Fitting a nanobody to an aromatic surface

Exposed aromatic rings bordered by charged and polar groups pose a chemical problem: a binder must cover the rings without stranding their neighbours away from water. Such a site, built from helix, strands and loops, lay on this target, a restriction endonuclease domain-containing protein from Cytophagales. All structures and outcomes here were predicted by computation, and none was tested experimentally.

Target sequence: MTVAVATSPKKQRKSGVPTYLIYETLNGRALYYRGYRDVKTGKKTPAEIMGSSSLQATLVATLVMFLGRVINRRKYLVVTNESGIHLDRGNNLSNDIAIFDKSSGLTLSDKYFTVPPKIAIEVDVRIEPEEFSGKESGYVYAKTERLLAFGVETVIWITTEPKKIFVATRTAPWLTQNWDASVPVLDDVVLNLAELLHEEGIEF

Starting nanobody (VHH) sequence: QLQLVESGGGLVQAGGSMRLSCAASGTIRDFMTGWHRQAPGKQRELVAKIFDGMPFYDDSVKGRFTISRDNTKNTVYLQMNSLKVEDTAVYYCAAGDFLSNEWDYWGQGTQVTVSS

A model of the two together, with the target as the first chain:
Amino acid sequence: MTVAVATSPKKQRKSGVPTYLIYETLNGRALYYRGYRDVKTGKKTPAEIMGSSSLQATLVATLVMFLGRVINRRKYLVVTNESGIHLDRGNNLSNDIAIFDKSSGLTLSDKYFTVPPKIAIEVDVRIEPEEFSGKESGYVYAKTERLLAFGVETVIWITTEPKKIFVATRTAPWLTQNWDASVPVLDDVVLNLAELLHEEGIEF
Amino acid sequence: QLQLVESGGGLVQAGGSMRLSCAASGTIRDFMTGWHRQAPGKQRELVAKIFDGMPFYDDSVKGRFTISRDNTKNTVYLQMNSLKVEDTAVYYCAAGDFLSNEWDYWGQGTQVTVSS
């Protein structure tokens, strides 16, 4: 048993499941898109499970547009589209939205980011949580811990069922609040998700 | 099913200290854990909780109470210092899902009485 070998696509993968269905590697384990077993059995195509739901896609897009209006984009880079972050051999993670400080030494290339974002924002759990005994919260905890240890300052999780916002930092208690709570994001920027969606005319 | 059993309660003079313990029947690593209290005629209120990161404390106990836990012993602790008569209550250990912020498992409670 060797964790180093588990980061190789062939050695991390489930038998009979294409490696492109790996969403992330976390602590040496391959984590697959939710519903990958239906692809394995032929009940669904890869395209049917890899796309974002309308809820998730709407939240991500709305958040990115909000952030684009309110943050100092000369100082910060906002990225989305399953932004890849290579932390180390056993840890290749994806963020729905990430905000980088442009002074962080980041470089843009055809490879994943290798420096921590300042803020990581996740919208729902995209993986099949079998490696966590079917508990999404175990995955959320493990990914959050690893992101903070890598140097991310704030990790924000938005869940749609139930409608919650979970915020984790190294310097304050980890808190879960409802969507109508005001959540500090960056500098003077505060997110109130319920108010934002109402202003955009979006019902959830 | 996770079972929680509190111990350490009793009678203490104001200004004194007391340590509560909560033994869990299984692993607590994946749970948020905490202490609630219920004074006579009052609603049960959160006192402190701990999962990962910094513990959370109600404003009424900040600086006086310390929550901690030992994941290898599956035990949650509440160190209560500078006790006040207002701290008199039944104290309940609880465990739940941090993501939904719901408390799923509760102990039977232990009485803490602070005499003047």

Residues were numbered sequentially along each chain, without an antibody numbering scheme. Each round made mutations in the reference, the best binder up to that point.

Round 1 tried D52->F + F98->M. In the binder's CDR2, D52 touched and hydrogen-bonded to target Y141, close to target E145. In CDR3, F98 lay against target S137, V140, Y141 and F166 and made a backbone hydrogen bond to T176. The resulting nanobody was predicted to be a far looser binder than the reference. It could not be placed reliably, so no contacts explained the loss.

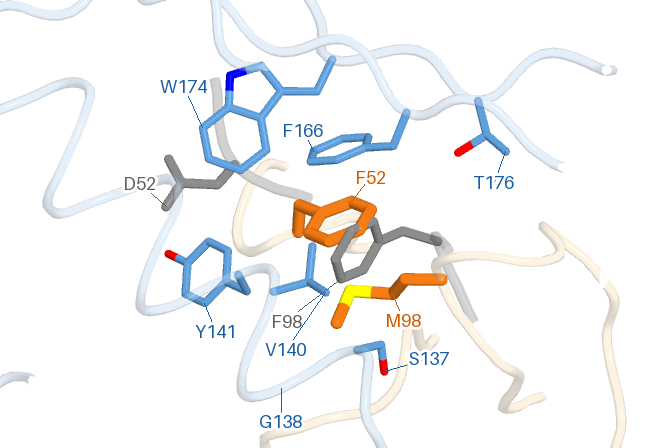
Binder mutations D52->F + F98->M, with old side chains in gray, new ones in orange and target residues, including Y141 and F166, in blue. Dashes in these pictures mark polar contacts in a single prediction; the text follows the consensus of the predictions, so the two can differ.

Round 2 made D52->G, removing the carboxylate that bonded to target Y141. For predicted binding, the mutation was beneficial, and this variant became the reference. G52 only grazed target Y141 and W174, while binder L99 traded target F166 for E136. Relief of repulsion from target E145, or of crowding, probably outweighed the lost hydrogen bond.

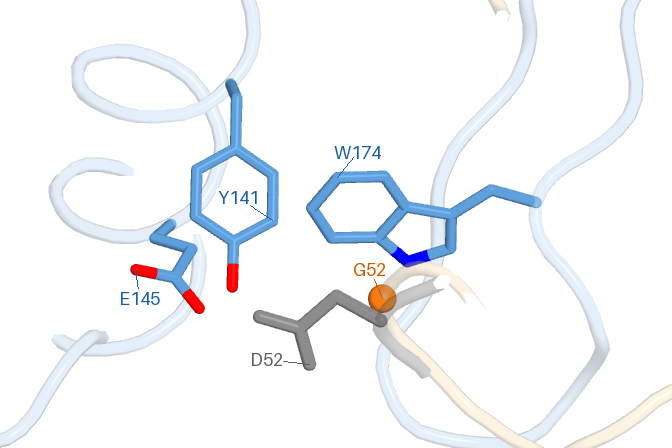
D52->G beside target Y141, E145 and W174.

Round 3 combined F51->Y + F56->Y + F98->L. F51 had rested on target Y141 and W174, F56 on P173, and F98 on the helix and F166. The variant showed a large loss in computed affinity. Y56 kept its partner, but Y51 lost Y141, and L98 retained only F166 and the backbone bond to T176. Reduced cover of the helix may have contributed, as may the cost of burying new hydroxyls.

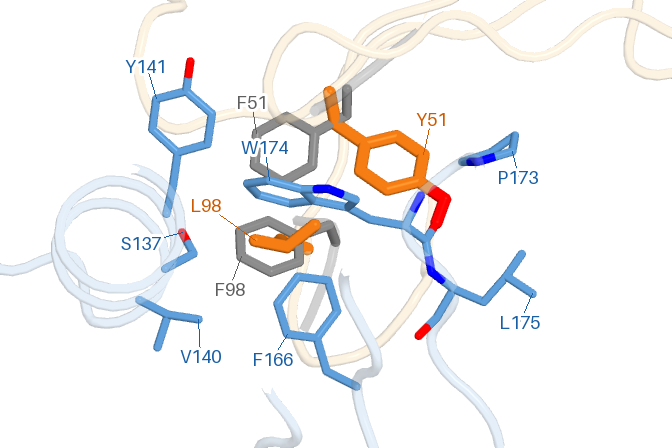
F51->Y + F98->L among target S137, V140, Y141, F166 and W174.

Round 4 introduced F51->I + P55->Y + N101->T. F51 had contacted target Y141 and W174, P55 had brushed P173, and N101 had leaned on T176. With these mutations, the binder was expected to grip far less well. No dependable bound arrangement emerged to show why, although replacing a proline could have reshaped CDR2.

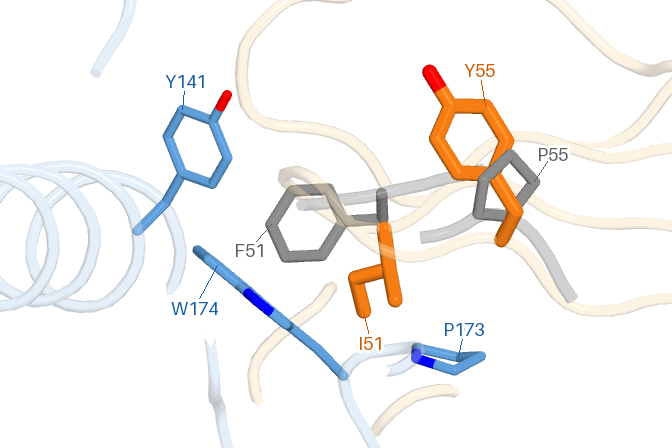
F51->I + P55->Y, laid onto the reference's pose, near target Y141, P173 and W174.

Round 5 evaluated F31->Y in CDR1, where the phenylalanine scarcely reached target K135. The product was modelled as about as tight a binder as the reference, which was retained. Y31 settled against K135, but this extra contact apparently added little.

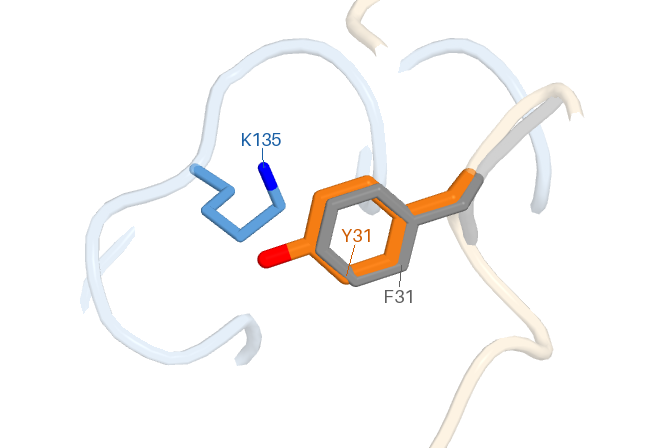
F31->Y next to target K135.

Round 6 paired M54->I + F98->I. M54 had lain along target T171 and A172, sharing a backbone hydrogen bond with the latter, and F98 had spanned the helix and F166. As far as modelled binding went, the pair was beneficial, and both mutations were carried forward. I54 covered T171, A172 and P173, though without that hydrogen bond. I98 kept F166 and the backbone bond to T176 but left the helix. A better fit at 54 might have paid for a sacrifice at 98, but this round could not separate the two.

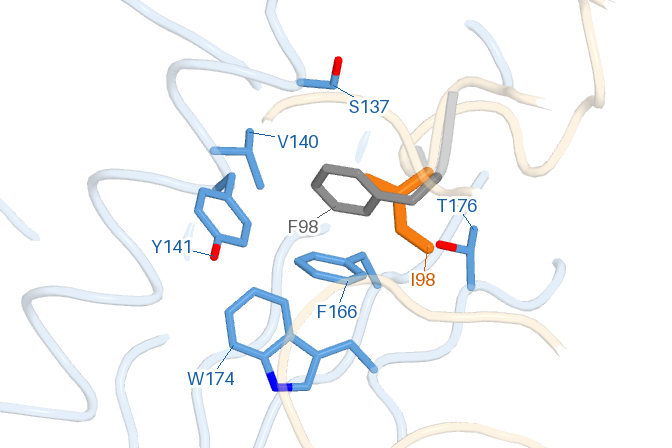
F98->I with target S137, V140, Y141, F166 and T176.

Round 7 tried G53->A + I98->Q. G53 had skimmed target T169, A172 and W174, while I98 had sat on F166. Assessed against the target, the variant suffered a large drop in predicted affinity. A53 made no lasting contact. Q98 preserved the isoleucine's contacts and added a hydrogen bond to T176, and binder L99 regained F166. The added bond may not have repaid the cost of setting an amide on a hydrophobic surface, or the turn at 53 may have needed glycine.

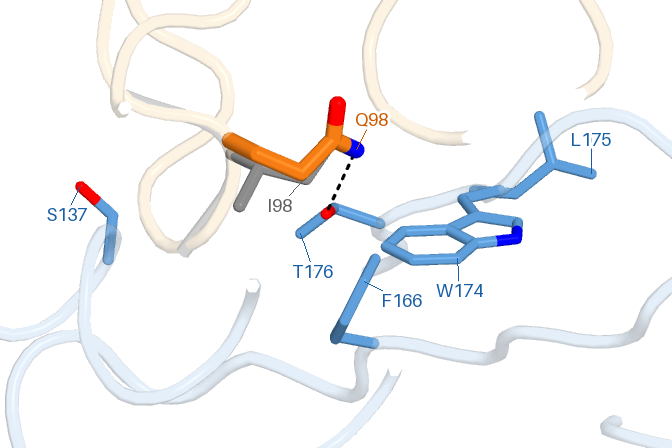
I98->Q near target F166, W174 and T176.

Round 8 made F51->L + I54->M. In this reference, F51 touched target Y141, F166 and W174, and I54 touched T171, A172 and P173. So altered, the binder had a weaker predicted grip. Yet L51 kept the same partners, and M54 extended to R170 and W174 as well. Binder D30 gained a salt bridge to target K135, and both D30 and I98 met Y141. These richer contacts did not explain the decline.

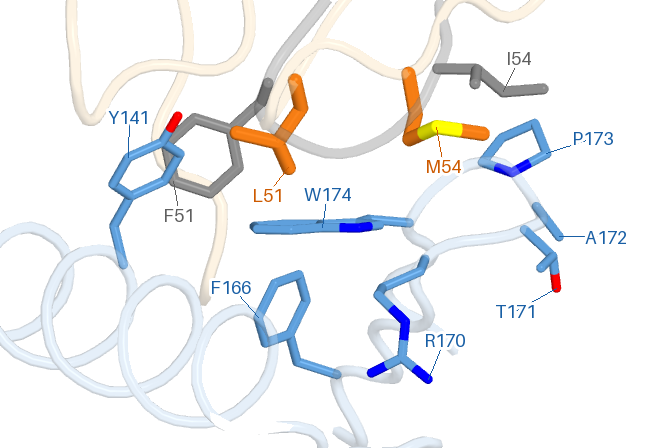
F51->L + I54->M against target Y141, F166 and the loop from R170 to W174.

Round 9 examined I54->M alone, replacing the side chain that lay across target T171, A172 and P173. The result was a looser binder than the reference in the prediction. M54 held T171 and A172 but lost P173. Since methionine had reached P173 in round 8 and that variant also fell behind, the likelier advantage of isoleucine was its stiff, branched shape, which gives up less freedom on binding.

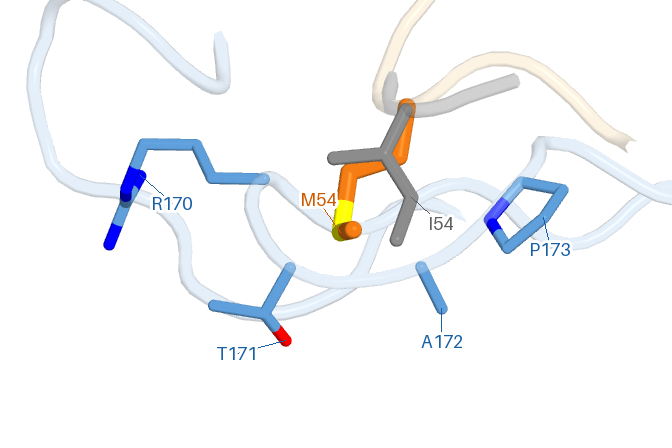
I54->M beside target R170, T171, A172 and P173.

Round 10 returned to F31->Y, with F31 now resting against target K135. For computed binding, the mutation was neutral, and the reference stood. Y31 made the same contact, suggesting that the hydroxyl had little to offer.

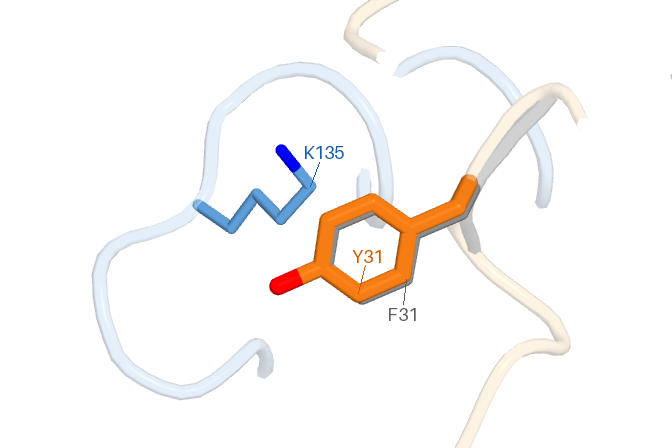
F31->Y alongside target K135.

Round 11 joined F31->Y + F51->L + I54->M. F31 had touched target K135, F51 the aromatic cluster of Y141, F166 and W174, and I54 the loop from T171 to P173. This variant registered a loss in expected affinity. Y31 hydrogen-bonded to K135, L51 kept the cluster, and M54 added R170 and W174 while losing P173. Binder D30 again engaged K135 and Y141, and I98 reached target S137. In light of round 9, methionine was the most plausible burden.

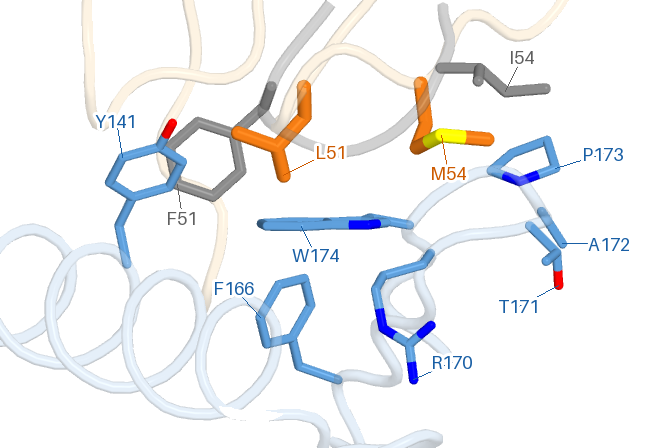
F51->L + I54->M with target Y141, F166, R170, P173 and W174.

Round 12 introduced I54->L + P55->I + F56->I. I54 had covered target T171 to P173, with F56 also on P173 and P55 just within its reach. With these mutations, the binder was predicted to hold the target far more weakly. Its position was too uncertain to read contacts from. Changing consecutive residues may have distorted CDR2, but no single mutation could be blamed.

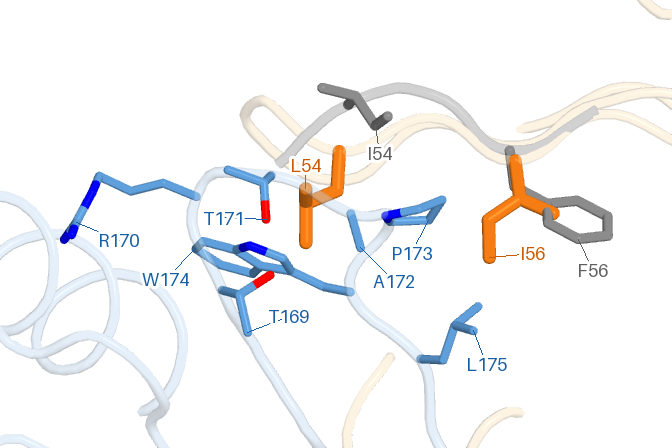
I54->L + F56->I along the target stretch from T169 to L175.

Round 13 tested K49->V + G52->M. K49 had made only glancing contact with target L175, as had G52 with Y141 and W174. The resulting design was computed to be a much looser binder than the reference, and it lacked a trustworthy placement. Together with round 1, this hinted that position 52 had little room for bulk, though a second mutation clouded both cases.

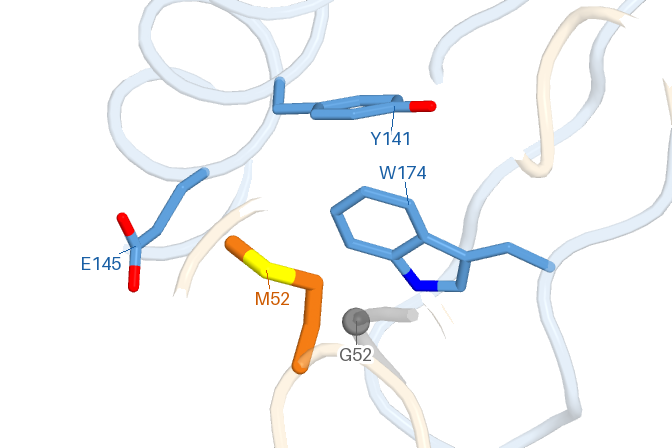
G52->M near target Y141, E145 and W174.

Round 14 combined G53->D + P55->H + D97->N. G53 and P55 had lightly touched the target loop around A172 and P173, and D97 had hydrogen-bonded to target S137. In terms of predicted binding, the set was severely detrimental. No reliable complex was obtained, so a strained CDR2 turn or a weakened bond to S137 remained conjecture.

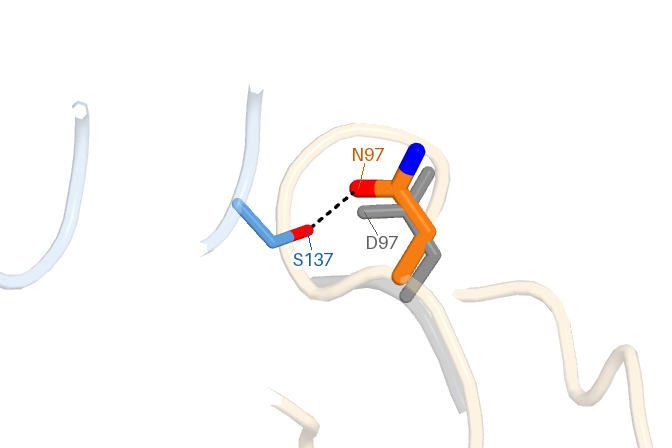
D97->N beside target S137.

Round 15 made F31->Y + F51->L + I98->F. F31 had lain on target K135, F51 on the aromatic cluster, and I98 on F166, with its backbone bonded to T176. The variant showed a gain in predicted affinity and became the reference. F98 kept those contacts and recovered S137, V140 and Y141, while L51 gave up F166 and Y31 only brushed K135. Binder D30 formed its salt bridge to K135 and met Y141, and I54 reached target R170. The ring's return to the helix was a plausible cause, since F31->Y alone had been neutral and the salt bridge had also appeared in losing variants, but its effect was not separated from that of L51.

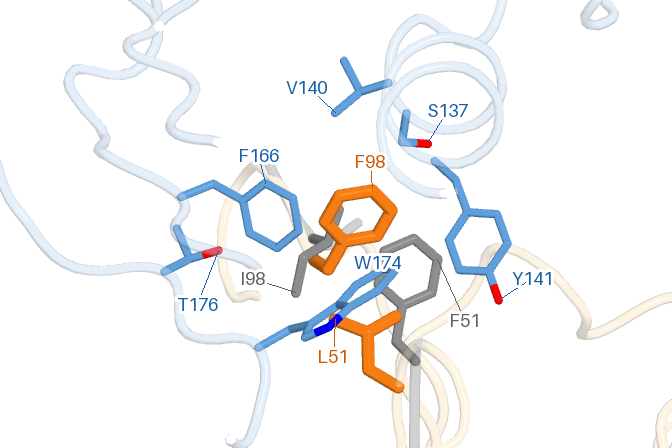
F51->L + I98->F among target S137, V140, Y141, F166 and W174.

The round 15 design was the best overall and was predicted to bind far better than the start, from which it differed by F31->Y + F51->L + D52->G + M54->I.

Final sequence: QLQLVESGGGLVQAGGSMRLSCAASGTIRDYMTGWHRQAPGKQRELVAKILGGIPFYDDSVKGRFTISRDNTKNTVYLQMNSLKVEDTAVYYCAAGDFLSNEWDYWGQGTQVTVSS

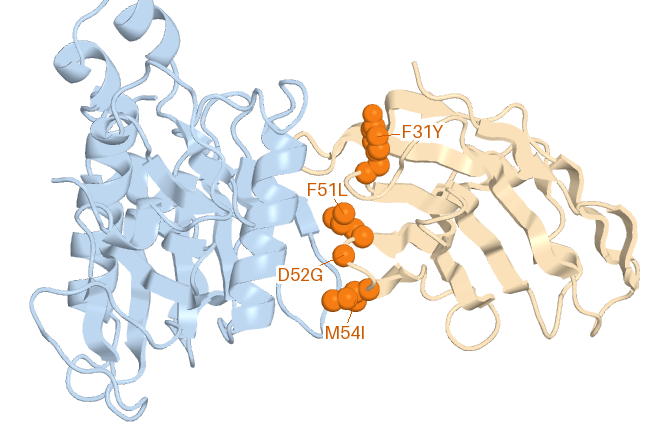
The whole final complex, with the target in pale blue, the binder in pale orange and side chains that differ from the start as orange spheres.

The predictions favored hydrophobic cover across the target's helix, strands and adjoining loop. In the confidently modelled final interface, binder F98 bridged the helix and F166, L99 lay on the helix, L51 met Y141 and W174, and I54 and F56 held the loop around P173. Polar contacts supported these, from binder D30 to target K135 and from N101 and the backbone of F98 to target T176. The clearest preferences, each isolated by a single mutation, were glycine over aspartate at 52 and isoleucine over methionine at 54. Leading designs carried phenylalanine or isoleucine at 98 and phenylalanine or leucine at 51, while position 31 accepted phenylalanine or tyrosine.

The predictions argued against an acid at 52, near target E145. Less certainly, because the mutations came in groups, they also disfavored bulk at 52, a polar side chain at 98, and replacement of binder G53 or P55. Additional contacts alone were a poor guide to predicted affinity.